Engineer: The site on this bacterial VapC toxin family PIN domain ribonuclease mixes hydrophobic side chains, acidic groups and exposed strand backbone. How does a nanobody cover the greasy parts while giving the polar ones partners?

The target: MTAVVDASAVMALMLGETGADTVAGIIRGSRMSAVNVSECCARGVERGASADAVLAILESYEITVVPFDLSYAIEAARLREPTRGQGASLGDRACLALARVQRLPMYTSDRRLADIDAGLAIDIRLIR

The starting nanobody: QVQLQESGGGLVQPGGSLRLSCAASGFTFSDYIMSWVRQAPGEGREWVSDITRGGGLKFYADSVKGRFTIARDNVKNTLYLLMDSLKSDDTAVYYCARQSSKIRLLSLNAYDHWGQGTQVTVSS

The two are predicted to dock like this:
């Protein structure tokens, strides 16, 4: 089954946090917005790694990267008002947009996103 | 020099089968994600299939899923597309393409090298 992952889910796997086994079970062939890739790389840089080293780890997971083009940018913008109550960042909305457009489940560790209105028809799954 | 040379195209009746090959040279073939992309007359290029570097994962466009099989031989540096149950809609020039990144990118802009193409024609 193909899934969408956000940066929090991928970081849980990378760092061995709670939920890592759940992510390991779905990570191969999963899809990730280029925005969320950037978030992963940035968090690795903050921890003293290079962005290229983080990207190599993502490559080893066999993740498929989805470009954040104009159509996804507009979809993410449309998600701002319905997700305002959860405080969803651009990165959160990029992941939600990918999951909605491609009709795929989204894995995250962010409990705030679990409260997003079911009327948006996004299958959001907590990894922990 | 990176070179990709397709072969195996031809004229086939609906319901028929073909095997396309792509001989790769000038790079470490096993380091790259490889793809098939096709172009029907008067249309843009359409992604058909991807295969990961080791061949462990294979991806297909919905229009070909269940009928086409991608494969690679990393010893012979050759990419394959096995095409079954061919339909007239499969008529196109088929291109072998190399992704520029070692991480799979879901975009036609991902390809840095293309073969010359091989014509597949499905007609009654």
């Amino acid at each position: 089954m193909t899934a969408v992952v956000d940066a929090s889910a991928v970081m849980a796997l990378m760092l061995g946090e709670t939920g890592a086994d759940t992510v390991a079970g779905i990570i191969r062939g999963s899809r990730m917005s280029a925005v969320n890739v950037s978030e992963c790389c940035a968090r690795g840089v903050e921890r003293g790694a290079s962005a290229d080293a983080v990207l190599a780890i993502l490559e080893s997971y066999e993740i498929t990267v989805v470009p954040f083009d104009l159509s996804y940018a507009i979809e993410a913008a449309r998600l701002r008002e319905p997700t305002r109550g959860q405080g969803a960042s651009l990165g959160d909305r990029a992941c939600l947009a990918l999951a909605r457009v491609q009709r795929l489940p989204m894995y995250t560790s962010d409990r705030r996103l679990a409260d997003i209105d079911a009327g948006l028809a996004i299958d959001i799954r907590l990894i922990r | 020099q990176v070179q990709l040379q397709e072969s195996g195209g031809g004229l086939v009746q609906p319901g028929g089968s073909l095997r396309l090959s792509c001989a790769a040279s000038g790079f470490t073939f096993s380091d790259y994600i490889m793809s098939w992309v096709r172009q029907a007359p008067g249309e843009g290029r359409e992604w058909v299939s991807d295969i990961t570097r080791g061949g462990g994962l294979k991806f297909y466009a919905d229009s070909v899923k269940g009928r086409f099989t991608i494969a690679r031989d990393n010893v012979k540096n050759t990419l394959y597309l096995l095409m079954d149950s061919l339909k007239s809609d499969d008529t196109a020039v088929y291109y072998c393409a190399r992704q520029s990144s070692k991480i799979r990118l879901l975009s036609l802009n991902a390809y840095d090298h293309w073969g010359q193409g091989t014509q597949v024609t499905v007609s009654s």

Analyst: The structures, and the effect of every substitution, are inferred from computation rather than measured. Numbering runs sequentially along each chain and follows no antibody scheme. At the start, the binder's CDR3 lies along the target strand containing T64 and V65, while CDR2 meets target R28, G29, E59 and E62. Each variant is built on the best design so far, the incumbent, and compared with it.

Engineer: In which direction does K102R/R104N push binding?

Analyst: Steeply downward, by prediction. In the incumbent's CDR3, K102 rests against target E59, while R104 hydrogen-bonds to target T64 and pairs its backbone with V65. The variant has no reliable pose. Asparagine may be too short to replace arginine along the strand, but the two substitutions cannot be separated here.

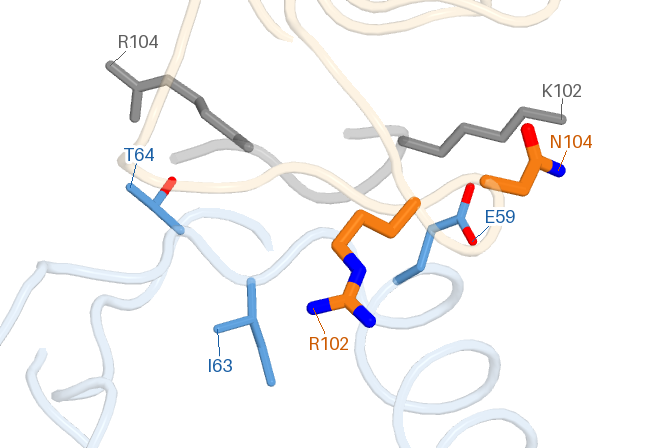
R104N and K102R are laid onto the incumbent's pose near target E59, I63 and T64, with old side chains gray, new ones orange and target residues blue. Only one of the repeated predictions is pictured each time, with dashes for its possible hydrogen bonds; only those that persist from model to model count as bonds in the text.

Engineer: How does K102R/L105V/L106P change affinity for the target?

Analyst: It probably lowers it greatly, and no convincing complex is predicted. Binder L105 was touching target V65 and P67, while L106 lay against target R31 and T64 and made a backbone hydrogen bond with V65. Proline lacks an amide hydrogen and restricts the backbone, so it could disrupt that pairing.

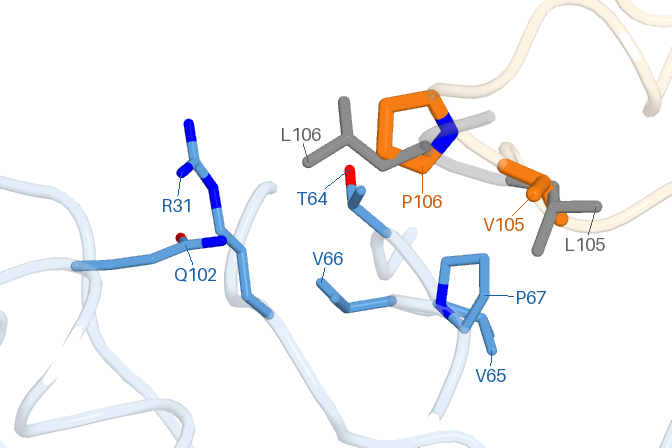
L106P and L105V are shown with target R31, T64, V65 and P67.

Engineer: Is L57Y/K102H/I103K an upgrade?

Analyst: No, a large predicted downgrade, with the binder's placement uncertain. In the incumbent, binder L57 touches target R28 and E62, and I103 nestles between target V65 and the helix bearing L55, L58 and E59. Burying lysine's charge in that largely hydrophobic patch is plausibly costly, though the other substitutions may contribute.

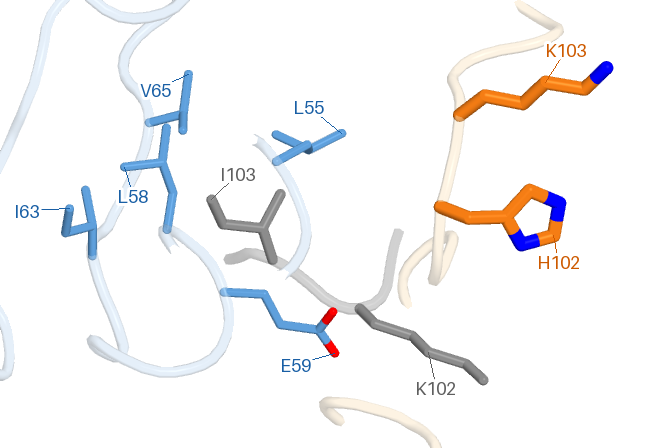
I103K and K102H are laid onto the incumbent's pose beside target L55, L58, E59 and V65.

Engineer: Hypothetically, would T52H/L57V/S107G make this binder worse or better?

Analyst: Much worse, as modelled. Binder T52 only grazes target E62, as S107 does P67, whereas L57 packs against the target's loops. Valine shortens that reach, histidine adds bulk and glycine may loosen CDR3, but without a dependable pose the cause stays open.

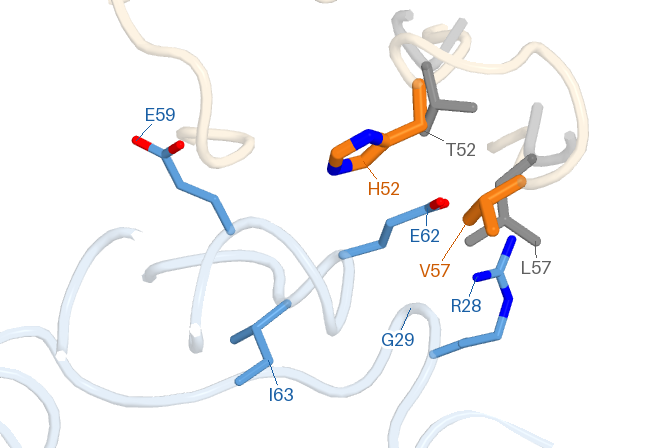
L57V and T52H appear with target R28, G29, E59 and E62.

Engineer: Which way does G56Q/L106F move binding?

Analyst: Far downward in the prediction, leaving no settled pose. Binder G56 in CDR2 had only brushed target R28. Glutamine might strain a turn that suits glycine, or the rigid phenyl ring might fit poorly where binder L106 met target R31 and T64.

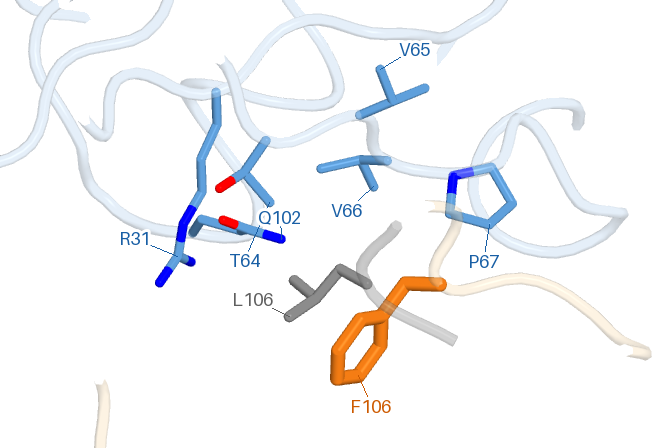
L106F is laid onto the incumbent's pose near target R31, T64, V65 and V66.

Engineer: What does I103N/R104N do to affinity?

Analyst: It is expected to lower it sharply. These CDR3 neighbours supplied both the hydrophobic packing against the target helix and hydrogen bonds to the strand. Short, polar asparagines probably replace them poorly, although the new contacts cannot be assigned with confidence.

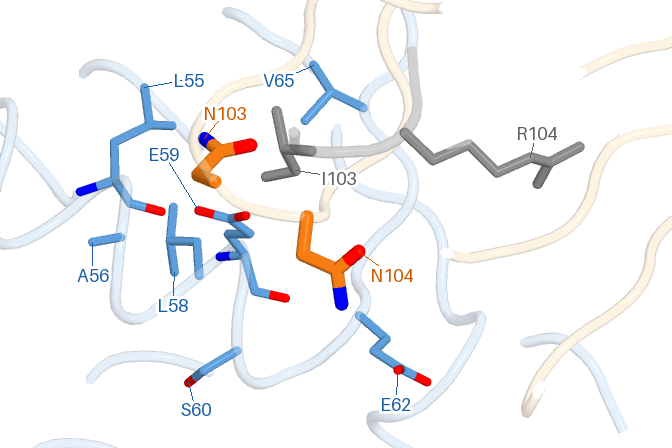
I103N and R104N are laid onto the incumbent's pose among target L55, L58, E59 and V65.

Engineer: Does L57R/K102R/L105V count as an upgrade?

Analyst: Yes, a predicted upgrade, and it becomes the incumbent. Binder R57 forms a salt bridge with target E62, where leucine offered only packing. R102 lies against target E59 as lysine did. V105 keeps target P67 but gives up V65, and binder F59 loses its contact with target G29. The new charge pair could explain the gain, but no substitution is isolated. K102R and L105V are evidently tolerable in this setting, which points suspicion at R104N and L106P in the earlier variants.

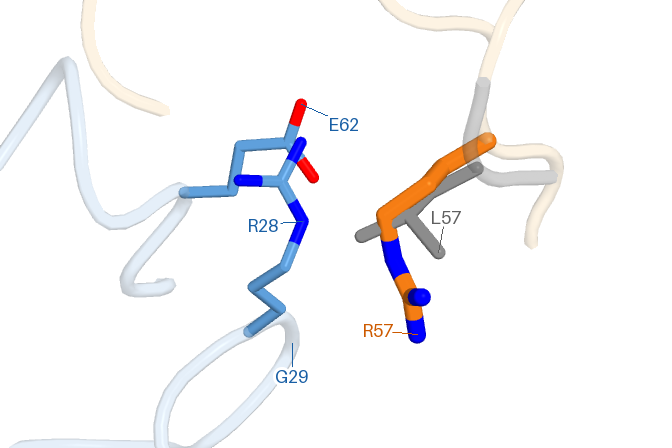
L57R is shown with target R28, G29 and E62.

Engineer: Would I103F/L106Y make binding worse or better?

Analyst: Far worse, the prediction says, with no trustworthy pose. In this incumbent, binder I103 fits among target L55, L58, E59, I63 and V65, and L106 touches target R31 and V66. Both aliphatic side chains become larger aromatics, which may crowd CDR3 away from the strand.

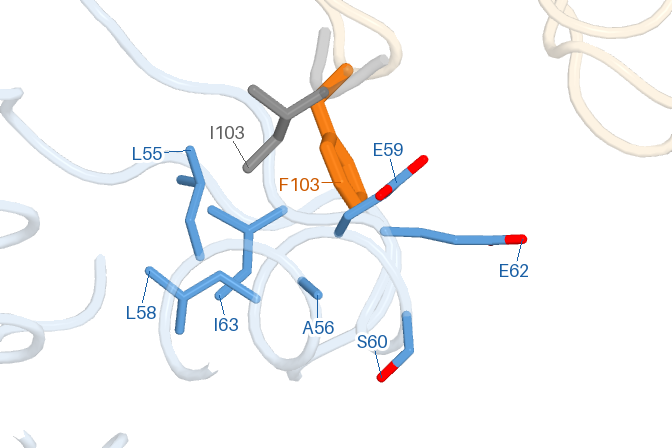
I103F is laid onto the incumbent's pose near target L55, L58, E59 and I63.

Engineer: In which direction does G54I/G55T push binding?

Analyst: Upward, as computed, so both substitutions are carried forward. Neither CDR2 glycine had a steady target contact. Now T55 packs against target E62 and hydrogen-bonds to it, and I54 skims target E59, S60 and E62. Binder T52 also gains a hydrogen bond to E62, and F59 returns to target G29. Hydroxyls are good partners for a carboxylate, and replacing glycines may steady the loop, though the credit belongs to the pair.

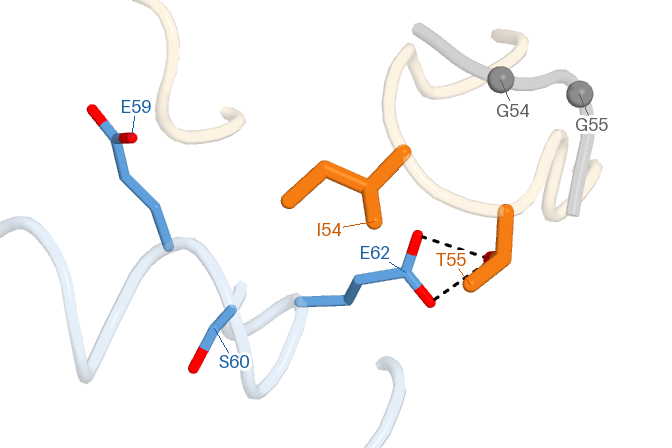
G54I and G55T appear near target E59, S60 and E62, with the old binder laid onto the new pose.

Engineer: How does R57L/R102K change affinity?

Analyst: It is predicted to raise it greatly, giving a new incumbent with both starting residues restored. With the threonines engaging target E62, binder R57 had already lost its salt bridge and was simply lying against target R28. Leucine keeps that packing, perhaps sparing a repulsion between positive charges. K102 still touches target E59, while binder L106 gains contact with target T64 and S107 leaves P67. These modest shifts do not fully explain so large a gain, but they suggest that a residue's value depends on its neighbours.

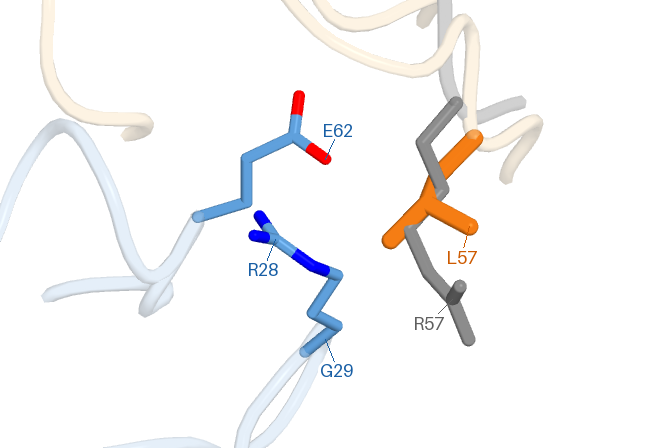
R57L is shown beside target R28, G29 and E62.

Engineer: Is G56Q/R104K/L106I an upgrade?

Analyst: No, a major downgrade in predicted binding. Binder Q56 only grazes target E62, as glycine did. K104 and I106 both preserve the packing against target T64 and the backbone pairing with V65, but arginine's hydrogen bond to T64 disappears. That hints that positive charge alone is insufficient at position 104, although losing glycine or adding a beta-branched isoleucine could also matter.

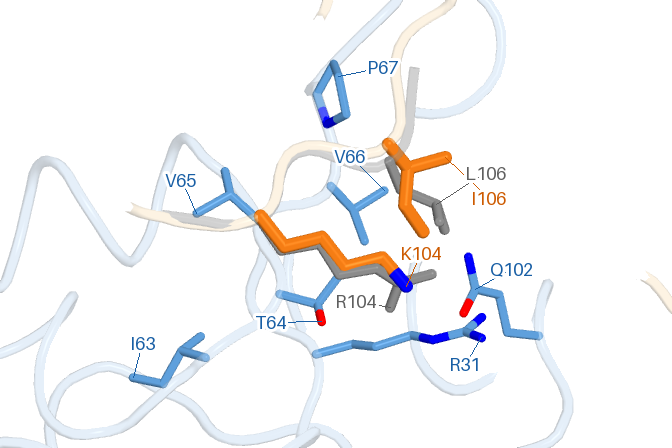
L106I and R104K appear with target R31, T64, V65 and V66.

Engineer: Hypothetically, is the binder worse or better with G56K/R104N/S107M?

Analyst: Much worse in the modelling, which yields no clear arrangement. Binder G56 and S107 had only glancing contacts, with target E62 and P67 respectively. Losing R104's grip on target T64 is the likeliest explanation, consistent with the other replacements there, though none was made alone.

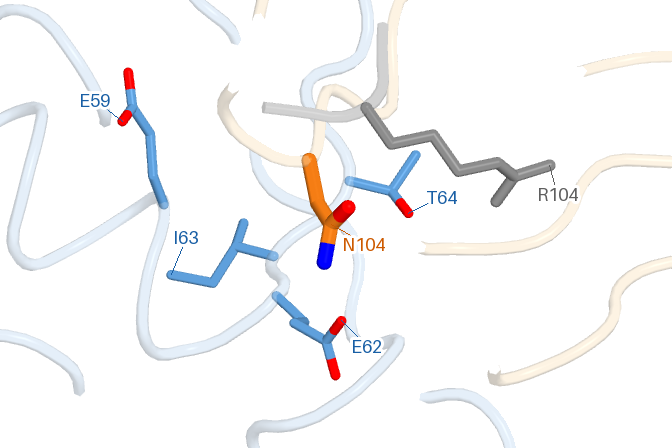
R104N is laid onto the incumbent's pose near target E59, E62, I63 and T64.

Engineer: Where does T55Y/F59I/I103L send binding?

Analyst: Well downward, by prediction, and the pose becomes unreliable. Binder T55 was tucked against target R28 and E62, hydrogen-bonding to E62 through both side chain and backbone, and tyrosine would put its hydroxyl much farther out. Binder F59 covered target G29, and I103 filled the hydrophobic patch. Their replacements stay nonpolar but change shape, so any of the three could be responsible.

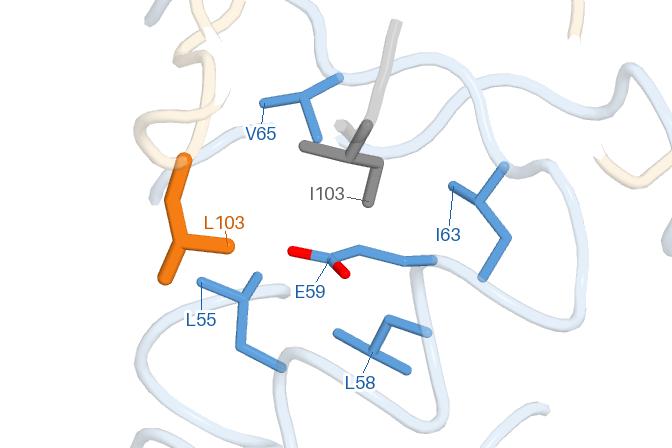
I103L is laid onto the incumbent's pose among target L58, E59, I63 and V65.

Engineer: How does I54E/K102P affect affinity?

Analyst: Expected affinity falls a long way. Binder I54 packed against target S60 and E62, with a backbone hydrogen bond to E62, whereas E54 hardly reaches that residue. P102 still touches target E59, but binder R53 loses its salt bridge to E59, I103 loses target I63, and L106 loses target T64. Repulsion between glutamates and a proline-distorted CDR3 are both plausible causes.

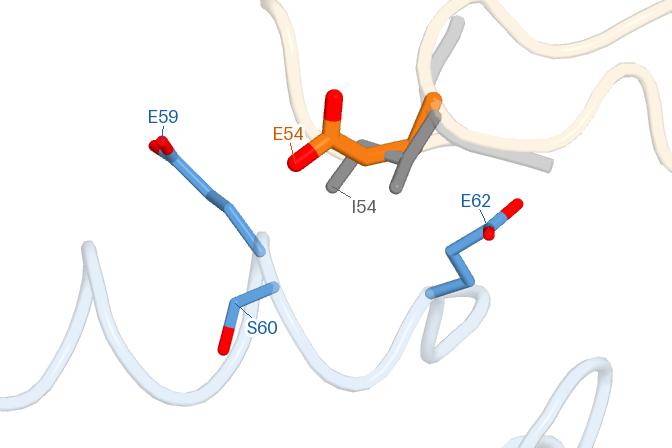
I54E is shown with target E59, S60 and E62.

Engineer: Would R104P/L106W be an upgrade?

Analyst: No, a severe computed downgrade, without a credible pose. Both binder positions had packed against target T64 and paired their backbones with V65. Proline cannot donate a backbone hydrogen bond, and tryptophan needs much more room than leucine, so either might pull the pairing apart.

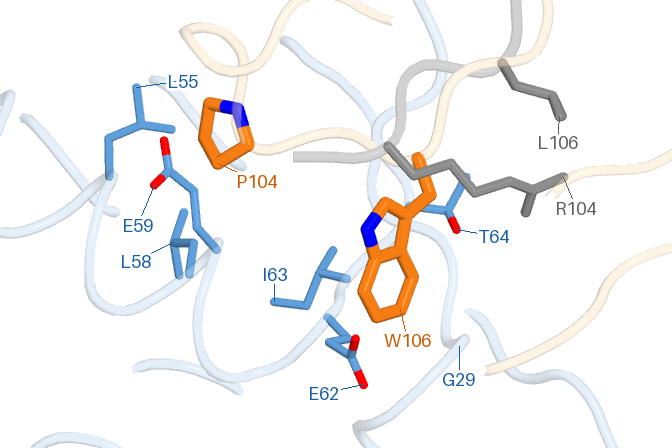
L106W and R104P are laid onto the incumbent's pose near target E59, E62, I63 and T64.

Engineer: Would L57Q/I103F/V105F leave binding worse or better?

Analyst: Far worse, as predicted, with the new contacts unresolved. Binder L57 lay against target R28, I103 against L58, E59, I63 and V65, and V105 against P67. Glutamine makes the first contact more polar, and the phenylalanines may overfill spaces that suit smaller aliphatic groups.

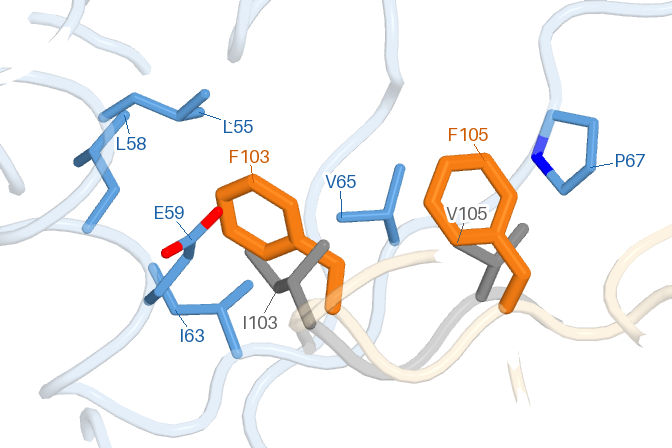
I103F and V105F appear with target L58, I63, V65 and P67.

Engineer: Which design ranks highest overall?

Analyst: The incumbent left by R57L/R102K. It differs from the start by G54I/G55T/L105V, is predicted to bind far better, and has a confidently modelled interface.

Its sequence: QVQLQESGGGLVQPGGSLRLSCAASGFTFSDYIMSWVRQAPGEGREWVSDITRITGLKFYADSVKGRFTIARDNVKNTLYLLMDSLKSDDTAVYYCARQSSKIRVLSLNAYDHWGQGTQVTVSS

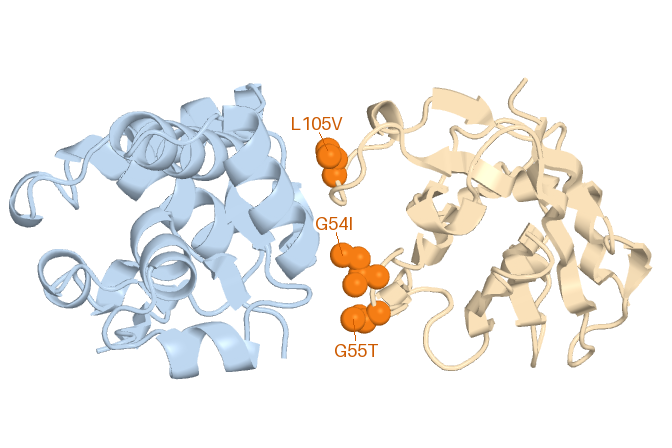
The whole final complex shows the target in pale blue and the binder in pale orange, with side chains that differ from the start as orange spheres.

Engineer: What does this target want from a binder?

Analyst: The predictions favor a CDR3 whose backbone pairs with target V65 through binder positions 104 and 106. They favor isoleucine at 103 for the patch around target L58 and I63, arginine at 104 and leucine at 106 against target T64, and a modest aliphatic residue at 105 over target P67. Target E59 is met by binder K102 and by a salt bridge from R53. Elsewhere in CDR2, they favor T52, T55 and the backbone of I54 hydrogen-bonding to target E62, with nonpolar L57 and F59 covering target R28 and G29.

They disfavor prolines or aromatics in the contacting stretch of CDR3, polar residues at 103, replacing R104 or G56, and an acid at 54 facing the target's glutamates. Because the substitutions came in groups, these preferences are firmer for the combinations than for any single position.